Redesigning a minibinder for a plasmid transfer protein

The starting design was a 64-residue minibinder that the model could not place with confidence anywhere on its target, a plasmid transfer protein from Enterobacteriaceae. All structures and outcomes described here were computed, not measured.

Target sequence: MKTQVTNNQGQWPRVKVFSSSAAMEFLINHVDAEGEGNKEKSFISLVVANADGAGGYHWDTAEAIRLKLSHTEVMSLTSVFLRIKTEHNIEKRKTAHHSSPAYKNIRISPNPRESGLLLNAGIVFTEKTPVTKNISYRLPVNEMDCVRVGLFLLGYLTEVTPMVSSDAIITALRLSESRSPKLRPQFTS

Starting binder: MELIRVEQSVKGDYIYYFLFNRQGRLIKALKVDAKTGEAEEIKGFKFEDFDNYDFNGSFIIKVQ

Co-folded model of the target and the binder:
């Protein structure tokens, strides 16, 4: 019997952003720990995929950049997408791509050419061979998509910290940013 | 019929498959010997164990 793939993207707990060159998604994963505490039941995956030239994206290939996000990384990215924090880097995440050692990198920062943010994602090999080419994707994220992603991640945070309101989370994120070193403007209010 | 998202991790001589349902819930984890093809279900898989795996492939399967 042939395996059939149905493309029903609306049933997965995720948010997607598309551009002409790349797309990304944040996807919620649950791991049941029956009979244990619930703090370890969920995590977010970030996936960045190249456009396929036909209106779709290469979500299911080895070239897609996949990252399991820690809780702290989700909090930092929520801050960036809600524009509480200017930028964030996830650097030098060790990986092996086609059995060759490499690093995954993610940077979210203000878009220098238009409003919103710019996501840069890459795989950088530690030893270059003729077959190990670095991967680099750029994805502009317009203002409304920043809000949409930020609200999705905030919703996730309220789900995994059930005694904490979204207002308390936002307040904590703002306080955390106000305590950061003053190498760039800080929100004082 | 059910759609299952499979996340793949190649680690050493083994290929690991983590099967998630449409709600994003892990329903099964498999350890496959890359040389023999023999598969073993991992029971009692814990959330923190995912820190030891790098996801490097994904696909969707249809299960009857």
């Amino acid at each position: 019997m042939k395996t059939q793939v149905t493309n029903n993207q609306g049933q997965w707990p995720r948010v997607k952003v598309f551009s002409s060159s790349a797309a990304m998604e944040f996807l919620i994963n649950h791991v049941d720990a029956e009979g244990e505490g619930n703090k370890e039941k969920s995590f977010i995956s970030l996936v960045v995929a190249n456009a396929d030239g036909a209106g779709g994206y290469h979500w299911d290939t080895a070239e897609a950049i996949r990252l399991k996000l820690s809780h702290t990384e989700v909090m930092s990215l929520t801050s960036v997408f809600l524009r509480i924090k200017t930028e964030h880097n996830i650097e030098k995440r060790k990986t092996a791509h086609h059995s060759s050692p490499a690093y995954k990198n993610i940077r979210i920062s203000p878009n220098p050419r238009e409003s919103g943010l710019l996501l840069n994602a890459g795989i950088v090999f530690t030893e270059k061979t003729p077959v190990t080419k670095n991967i680099s994707y750029r994805l502009p994220v317009n203002e409304m998509d920043c809000v949409r992603v930020g609200l999705f991640l905030l919703g996730y945070l309220t789900e995994v910290t059930p005694m904490v309101s979204s207002d308390a989370i936002i307040t904590a994120l703002r306080l955390s940013e106000s305590r950061s070193p003053k190498l760039r403007p800080q929100f004082t209010s | 019929m059910e759609l299952i998202r499979v996340e793949q991790s190649v680690k050493g001589d083994y290929i690991y498959y983590f099967l998630f349902n449409r709600q994003g819930r892990l329903i099964k984890a498999l350890k496959v010997d890359a040389k023999t093809g023999e598969a073993e279900e991992i029971k009692g898989f814990k959330f923190e164990d995912f820190d030891n795996y790098d996801f490097n492939g994904s696909f969707i399967i249809k299960v009857q």

Each trial mutated the reference, meaning the best binder so far, and was compared with it.

Trial 1 was D54E, and the model suggested that it made little difference to recognition of the target. Lengthening this acidic side chain in a binder loop left the pose as uncertain as before, and the starting design remained the reference.

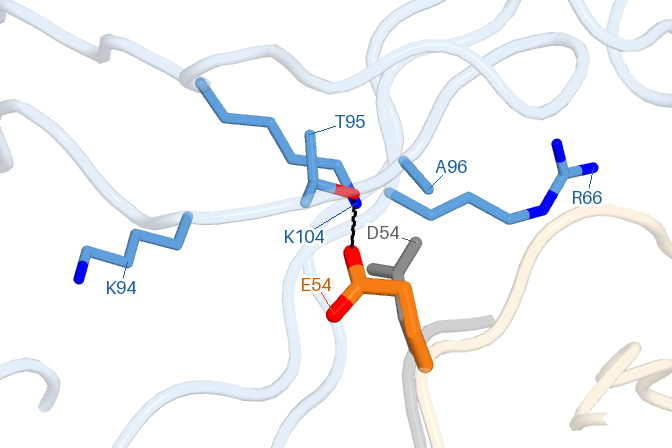
D54E, with the old side chain in gray, the new one in orange, and target residues R66, K94, T95, A96 and K104 in blue. Dashes in these pictures mark polar contacts in a single prediction; the description keeps to bonds found in a majority of the models.

Bearing F20L/G24I in trial 2, the binder was predicted to bind less strongly. Its second strand lost an aromatic ring, and a flexible loop glycine became a branched residue. With no reliable pose for either design, contacts could not explain the decline. The pair was dropped.

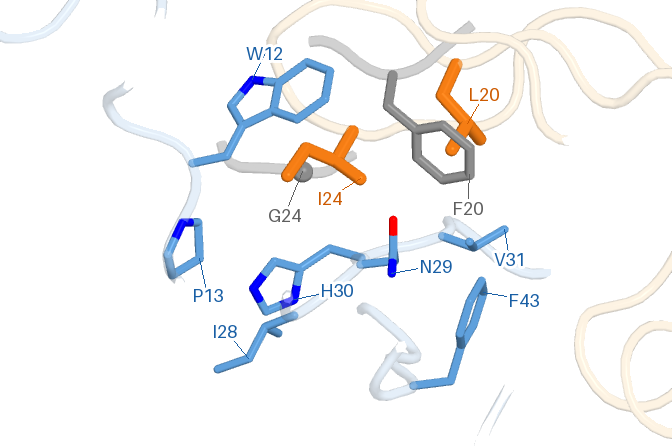
F20L/G24I, with target residues including W12, N29, H30 and V31.

Trial 3 modeled S58R, which appeared to enhance binding. The binder now settled into a definite pose, with the arginine on its fifth strand forming salt bridges to target E25 and D60. Serine is short and neutral, so a long, positive side chain reaching both acids plausibly supplied a missing anchor. This became the reference.

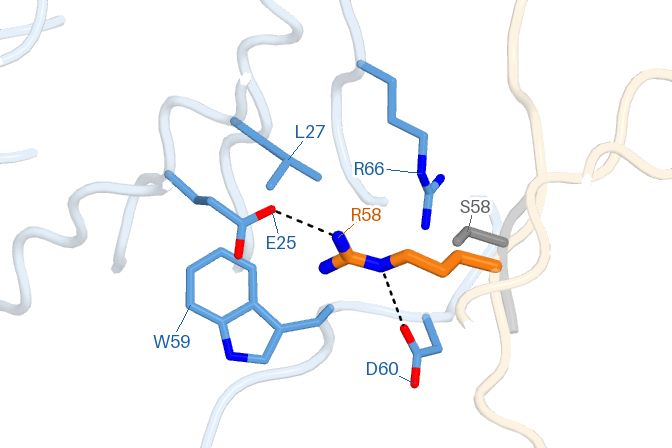
S58R, with target residues E25, L27, W59, D60 and R66.

Trial 4 tried D51G, and binding fell sharply, per the model. The aspartate, in the binder's helix, had only grazed target K68, yet the pose became uncertain without it. Glycine tends to destabilize helices, which may have mattered more than that faint contact. D51 stayed.

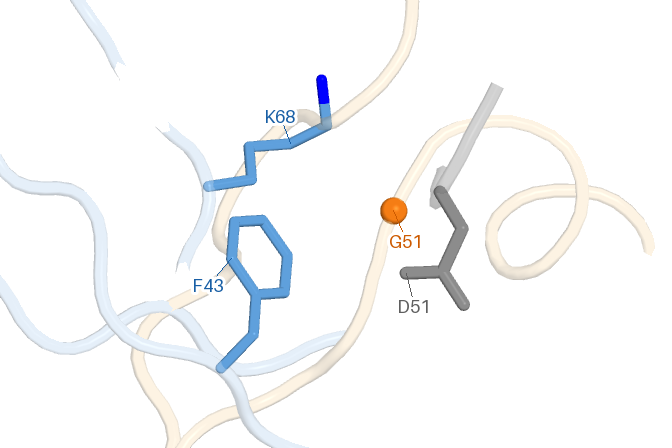
D51G laid onto the earlier design's pose, with target F43 and K68.

For I60T, in trial 5, the model suggested essentially unchanged recognition. The isoleucine on the fifth strand had rested against target W12, while the smaller threonine found no lasting partner. Elsewhere, binder E48 gained a salt bridge to target K41 and binder F47 lost its packing with target V31. Gains and losses may have balanced, and the reference stood.

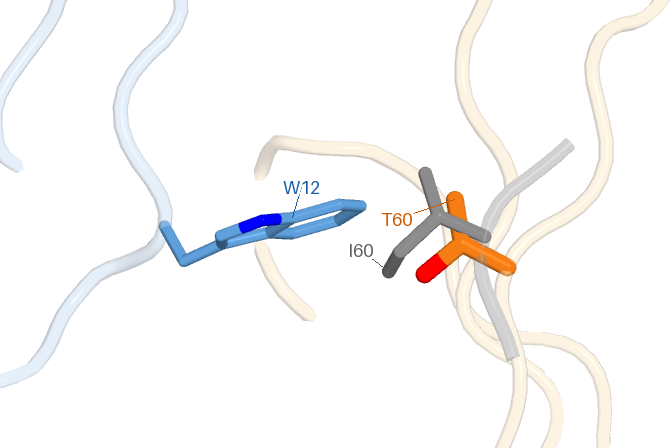
I60T, with target W12.

With F20H in trial 6, the binder was expected to bind far less strongly. The phenylalanine had lain against target N29, and the histidine variant could not be placed reliably. A smaller, more polar ring may have supported that contact or the binder's own fold less well. It was discarded.

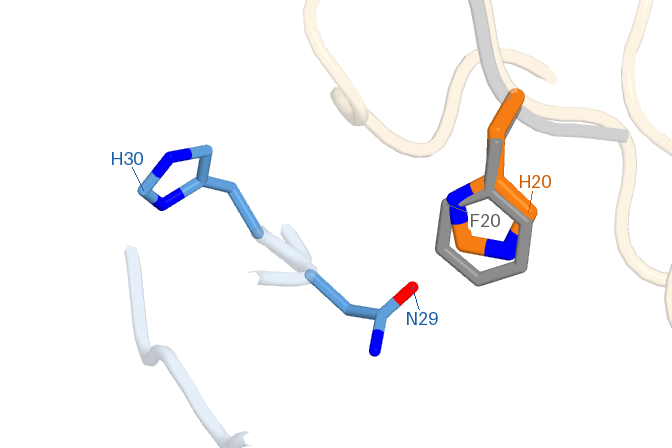
F20H laid onto the earlier design's pose, with target N29 and H30.

The mutation modeled in trial 7 was R22F, and it appeared to leave binding unaffected. The loop arginine had packed against target Q9 and W12, whereas phenylalanine merely brushed Q11, W12 and P13. The arginine's packing therefore seemed dispensable, but the reference did not change.

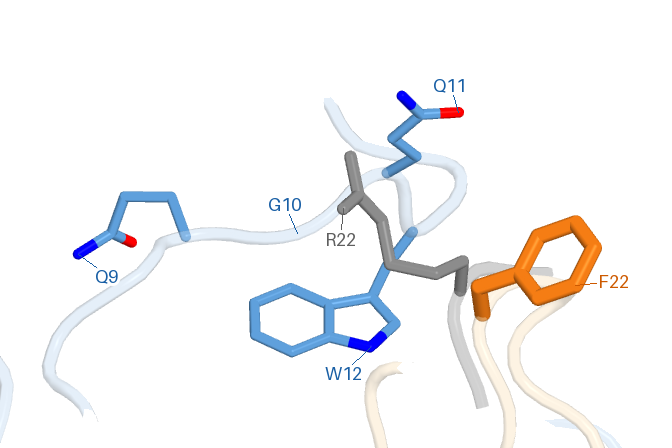
R22F, with target residues Q9, G10, Q11 and W12.

Trial 8 tried L26W/D54Y, and predicted binding dropped. Binder L26 had packed against target V31 and shared a backbone hydrogen bond with H30, while binder D54 had a hydrogen bond to target T95 and a salt bridge to K104. With aromatics in both loops, no dependable pose remained. Either the lost charge or the added bulk could have been responsible, and neither mutation was kept.

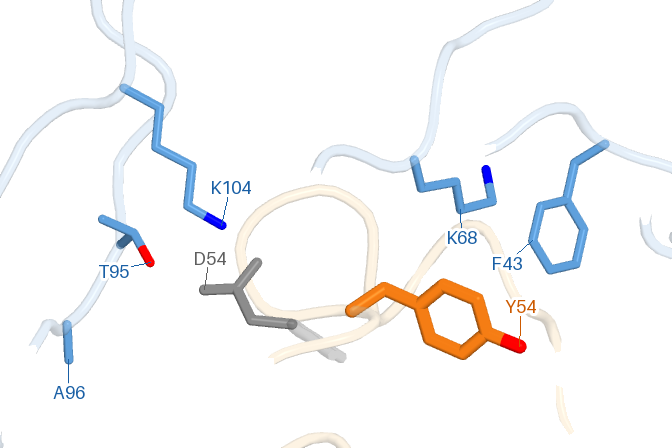
D54Y, with target residues F43, K68, T95, A96 and K104.

In trial 9, the model suggested that F20Q/L26Y left recognition about the same. Glutamine replaced packing against target N29 with a hydrogen bond. Tyrosine kept the backbone bond to target H30 and spread across N29, V31 and F43. Binder R5 also traded target L27 and N29 for a salt bridge with E25, close to the repelling charge of target R14. This looked like an even exchange of contacts, and it was not carried forward.

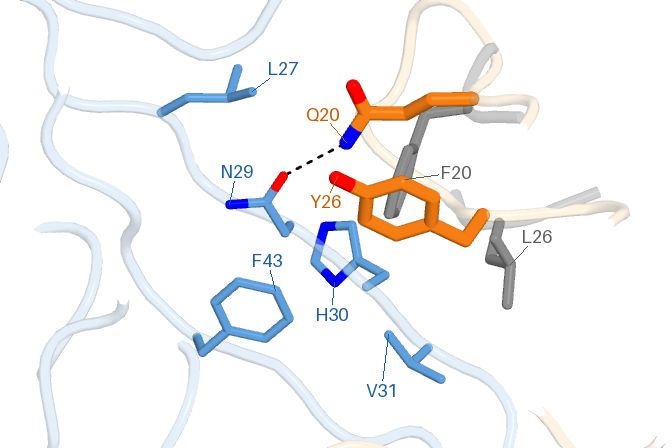
F20Q/L26Y, with target residues L27, N29, H30, V31 and F43.

Carrying Y53V in trial 10, the binder was predicted to bind about as strongly as before. Neither residue at this loop position held on to the target, which fit the result. Target W12 gained packing from binder L3 and lost it from binder R22. The reference kept its tyrosine.

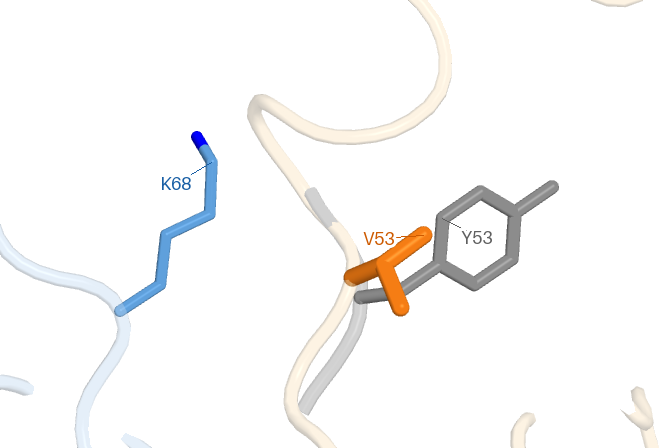
Y53V, with target K68.

Trial 11 modeled N21L/G24N, which appeared to impair binding severely. Binder N21, on the second strand, and G24, in the following loop, had made hydrogen bonds involving the backbone to target W12 and H30, respectively. The variant had no clear pose and was dropped. Both replacements of G24 had now accompanied a decline, hinting that the loop needed glycine's flexibility, though neither was tested alone.

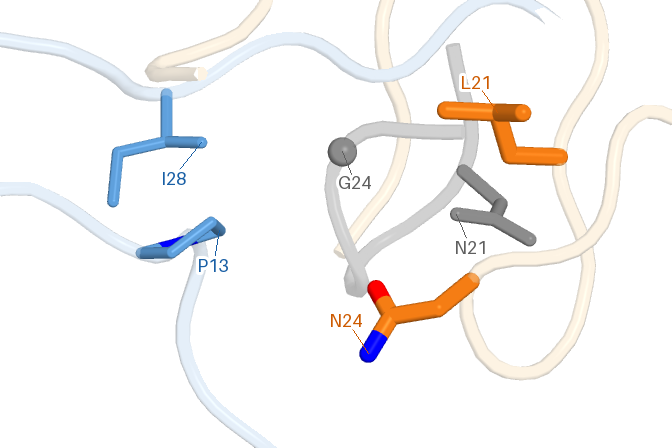
N21L/G24N laid onto the earlier design's pose, with target P13 and I28.

Trial 12 tried D54E again, now alongside R58, and computed binding rose substantially. Glutamate kept the hydrogen bond to target T95 and the salt bridge to K104, and its longer side chain added packing against T95. Binder K46 also came to rest on target E34, binder F47 formed a backbone hydrogen bond with target D32, and binder E48 paired with target K41. The same mutation had done little in trial 1, so the extra reach probably paid off only once R58 had established a pose. This became the reference.

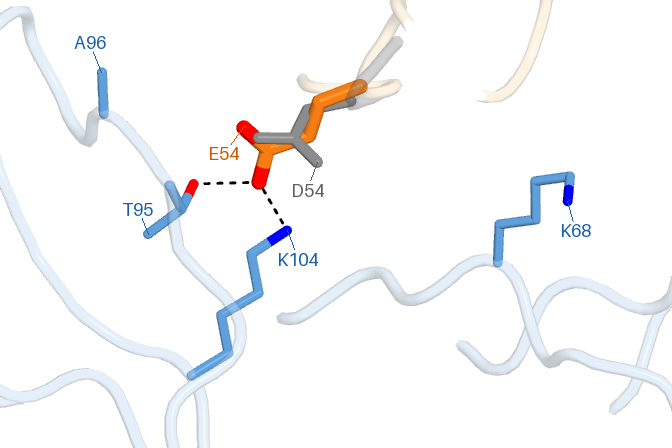
D54E, with target residues K68, T95, A96 and K104.

For trial 13, the model suggested that R58M greatly hindered recognition. Despite lying near the target's positive R14 and R66, the arginine had bridged E25 and D60, also meeting D60 through packing and a backbone hydrogen bond. Methionine is long but uncharged, and with it the pose became uncertain, as it had been with serine. That pointed to charge as the key ingredient, and R58 stayed.

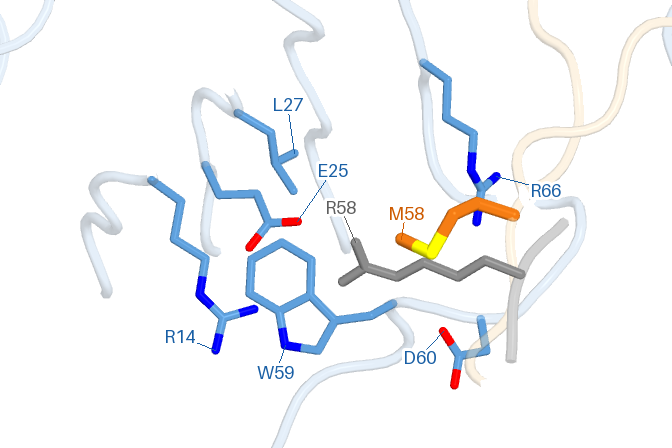
R58M, with target residues including R14, E25, D60 and R66.

Bearing E54I in trial 14, the binder was expected to bind less strongly. Isoleucine cannot reproduce glutamate's polar bonds to target T95 and K104, and it leaned on F43 and K68 instead as the pose shifted. Some packing appeared elsewhere, but the losses included the salt bridge from binder R25 to target E40 and the backbone bond from binder F47 to target D32. The new packing apparently could not compensate, and E54 was retained.

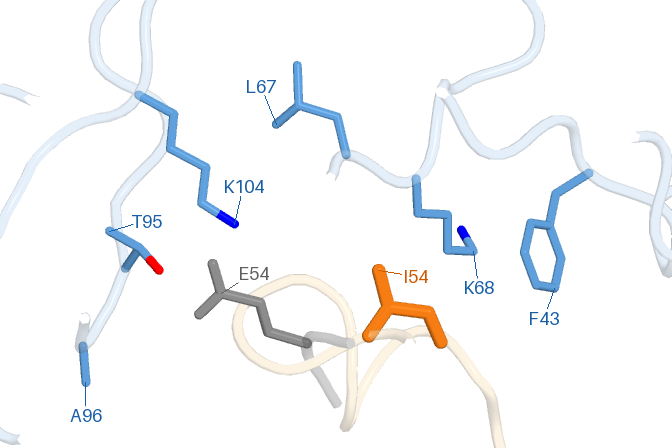
E54I, with target residues including F43, K68, T95 and K104.

Modeled in trial 15 was F45Y, which appeared to impair binding. The loop phenylalanine had only skimmed target V31, D32 and G35. Tyrosine packed against target E34, but binder K46 lost its own contact there, and binder F47 and R58 lost their backbone bonds to target D32 and D60. Accommodating the added hydroxyl may have nudged the chains out of alignment. The reference stood.

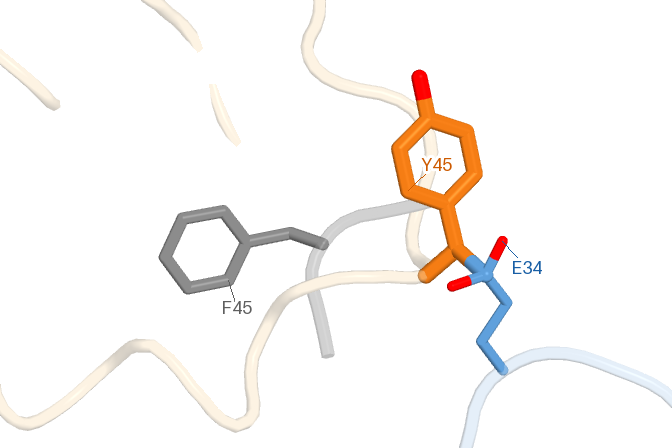
F45Y, with target E34.

Trial 16 tried R22E/F50M, and binding rose, according to the model. Binder position 22 stayed at the fringe, near target Q11 and P13, despite its reversed charge. In the helix, methionine preserved the packing against target V31 and F43, while a backbone hydrogen bond to K68 replaced packing on that residue. Binder I60 also reached target T6. A flexible hydrophobic chain may have fit better than a rigid ring, but neither mutation was isolated. Both entered the reference.

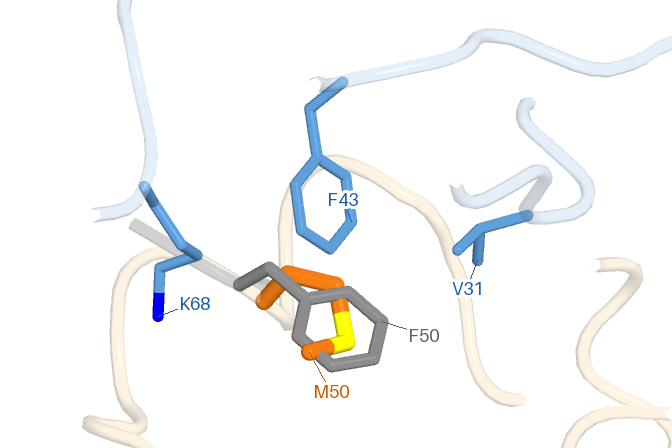
F50M, with target residues V31, F43 and K68.

In trial 17, the model suggested that E22W/I60Q had little effect on recognition. Tryptophan made only glancing contact with the target loop from G10 to P13, much as glutamate had. Glutamine still lay against target W12 but gave up T6 and Q9. Binder R58 gained packing with target W12, while binder M50 lost its bond to target K68. Both mutated positions seemed tolerant, and the reference was retained.

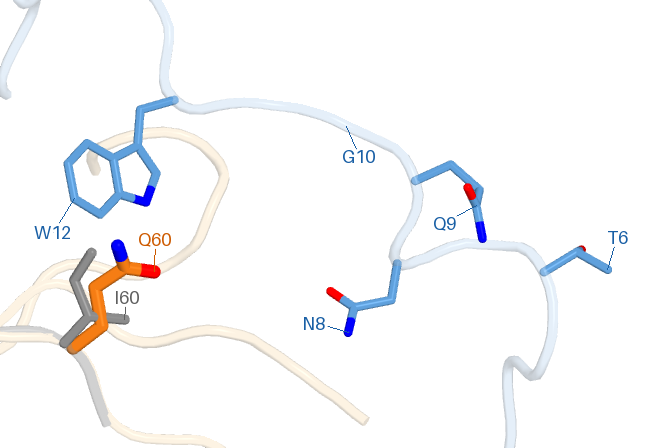
I60Q, with target residues T6, N8, Q9, G10 and W12.

The best design was therefore the one from trial 16, carrying R22E/F50M/D54E/S58R. It had a confidently modeled interface and was predicted to bind far better than the start.

Final binder: MELIRVEQSVKGDYIYYFLFNEQGRLIKALKVDAKTGEAEEIKGFKFEDMDNYEFNGRFIIKVQ

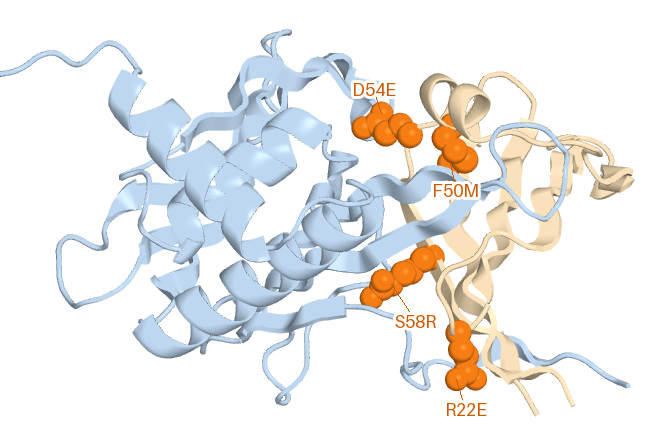
The final complex, with the target in pale blue, the binder in pale orange, and the side chains that differ from the start as orange spheres.

Against this target, the predictions favored two charged anchors on the binder: arginine at 58 for target E25 and D60 and, with that in place, glutamate at 54 for target T95 and K104. The favored design also covered the target's hydrophobic V31 and F43 with L26, F47, M50 and F55, and laid F20 against target N29. Binder G24, L26 and F47 formed backbone hydrogen bonds with the target strand carrying H30 and D32, while binder R25 and E48 added salt bridges.

The predictions disfavored uncharged residues at either anchor and, elsewhere in the binder, glycine at helix position 51, histidine at 20 and tyrosine at 45. Less certainly, they argued against replacing G24. Binder positions 22, 53 and 60 appeared to offer the most room for variation.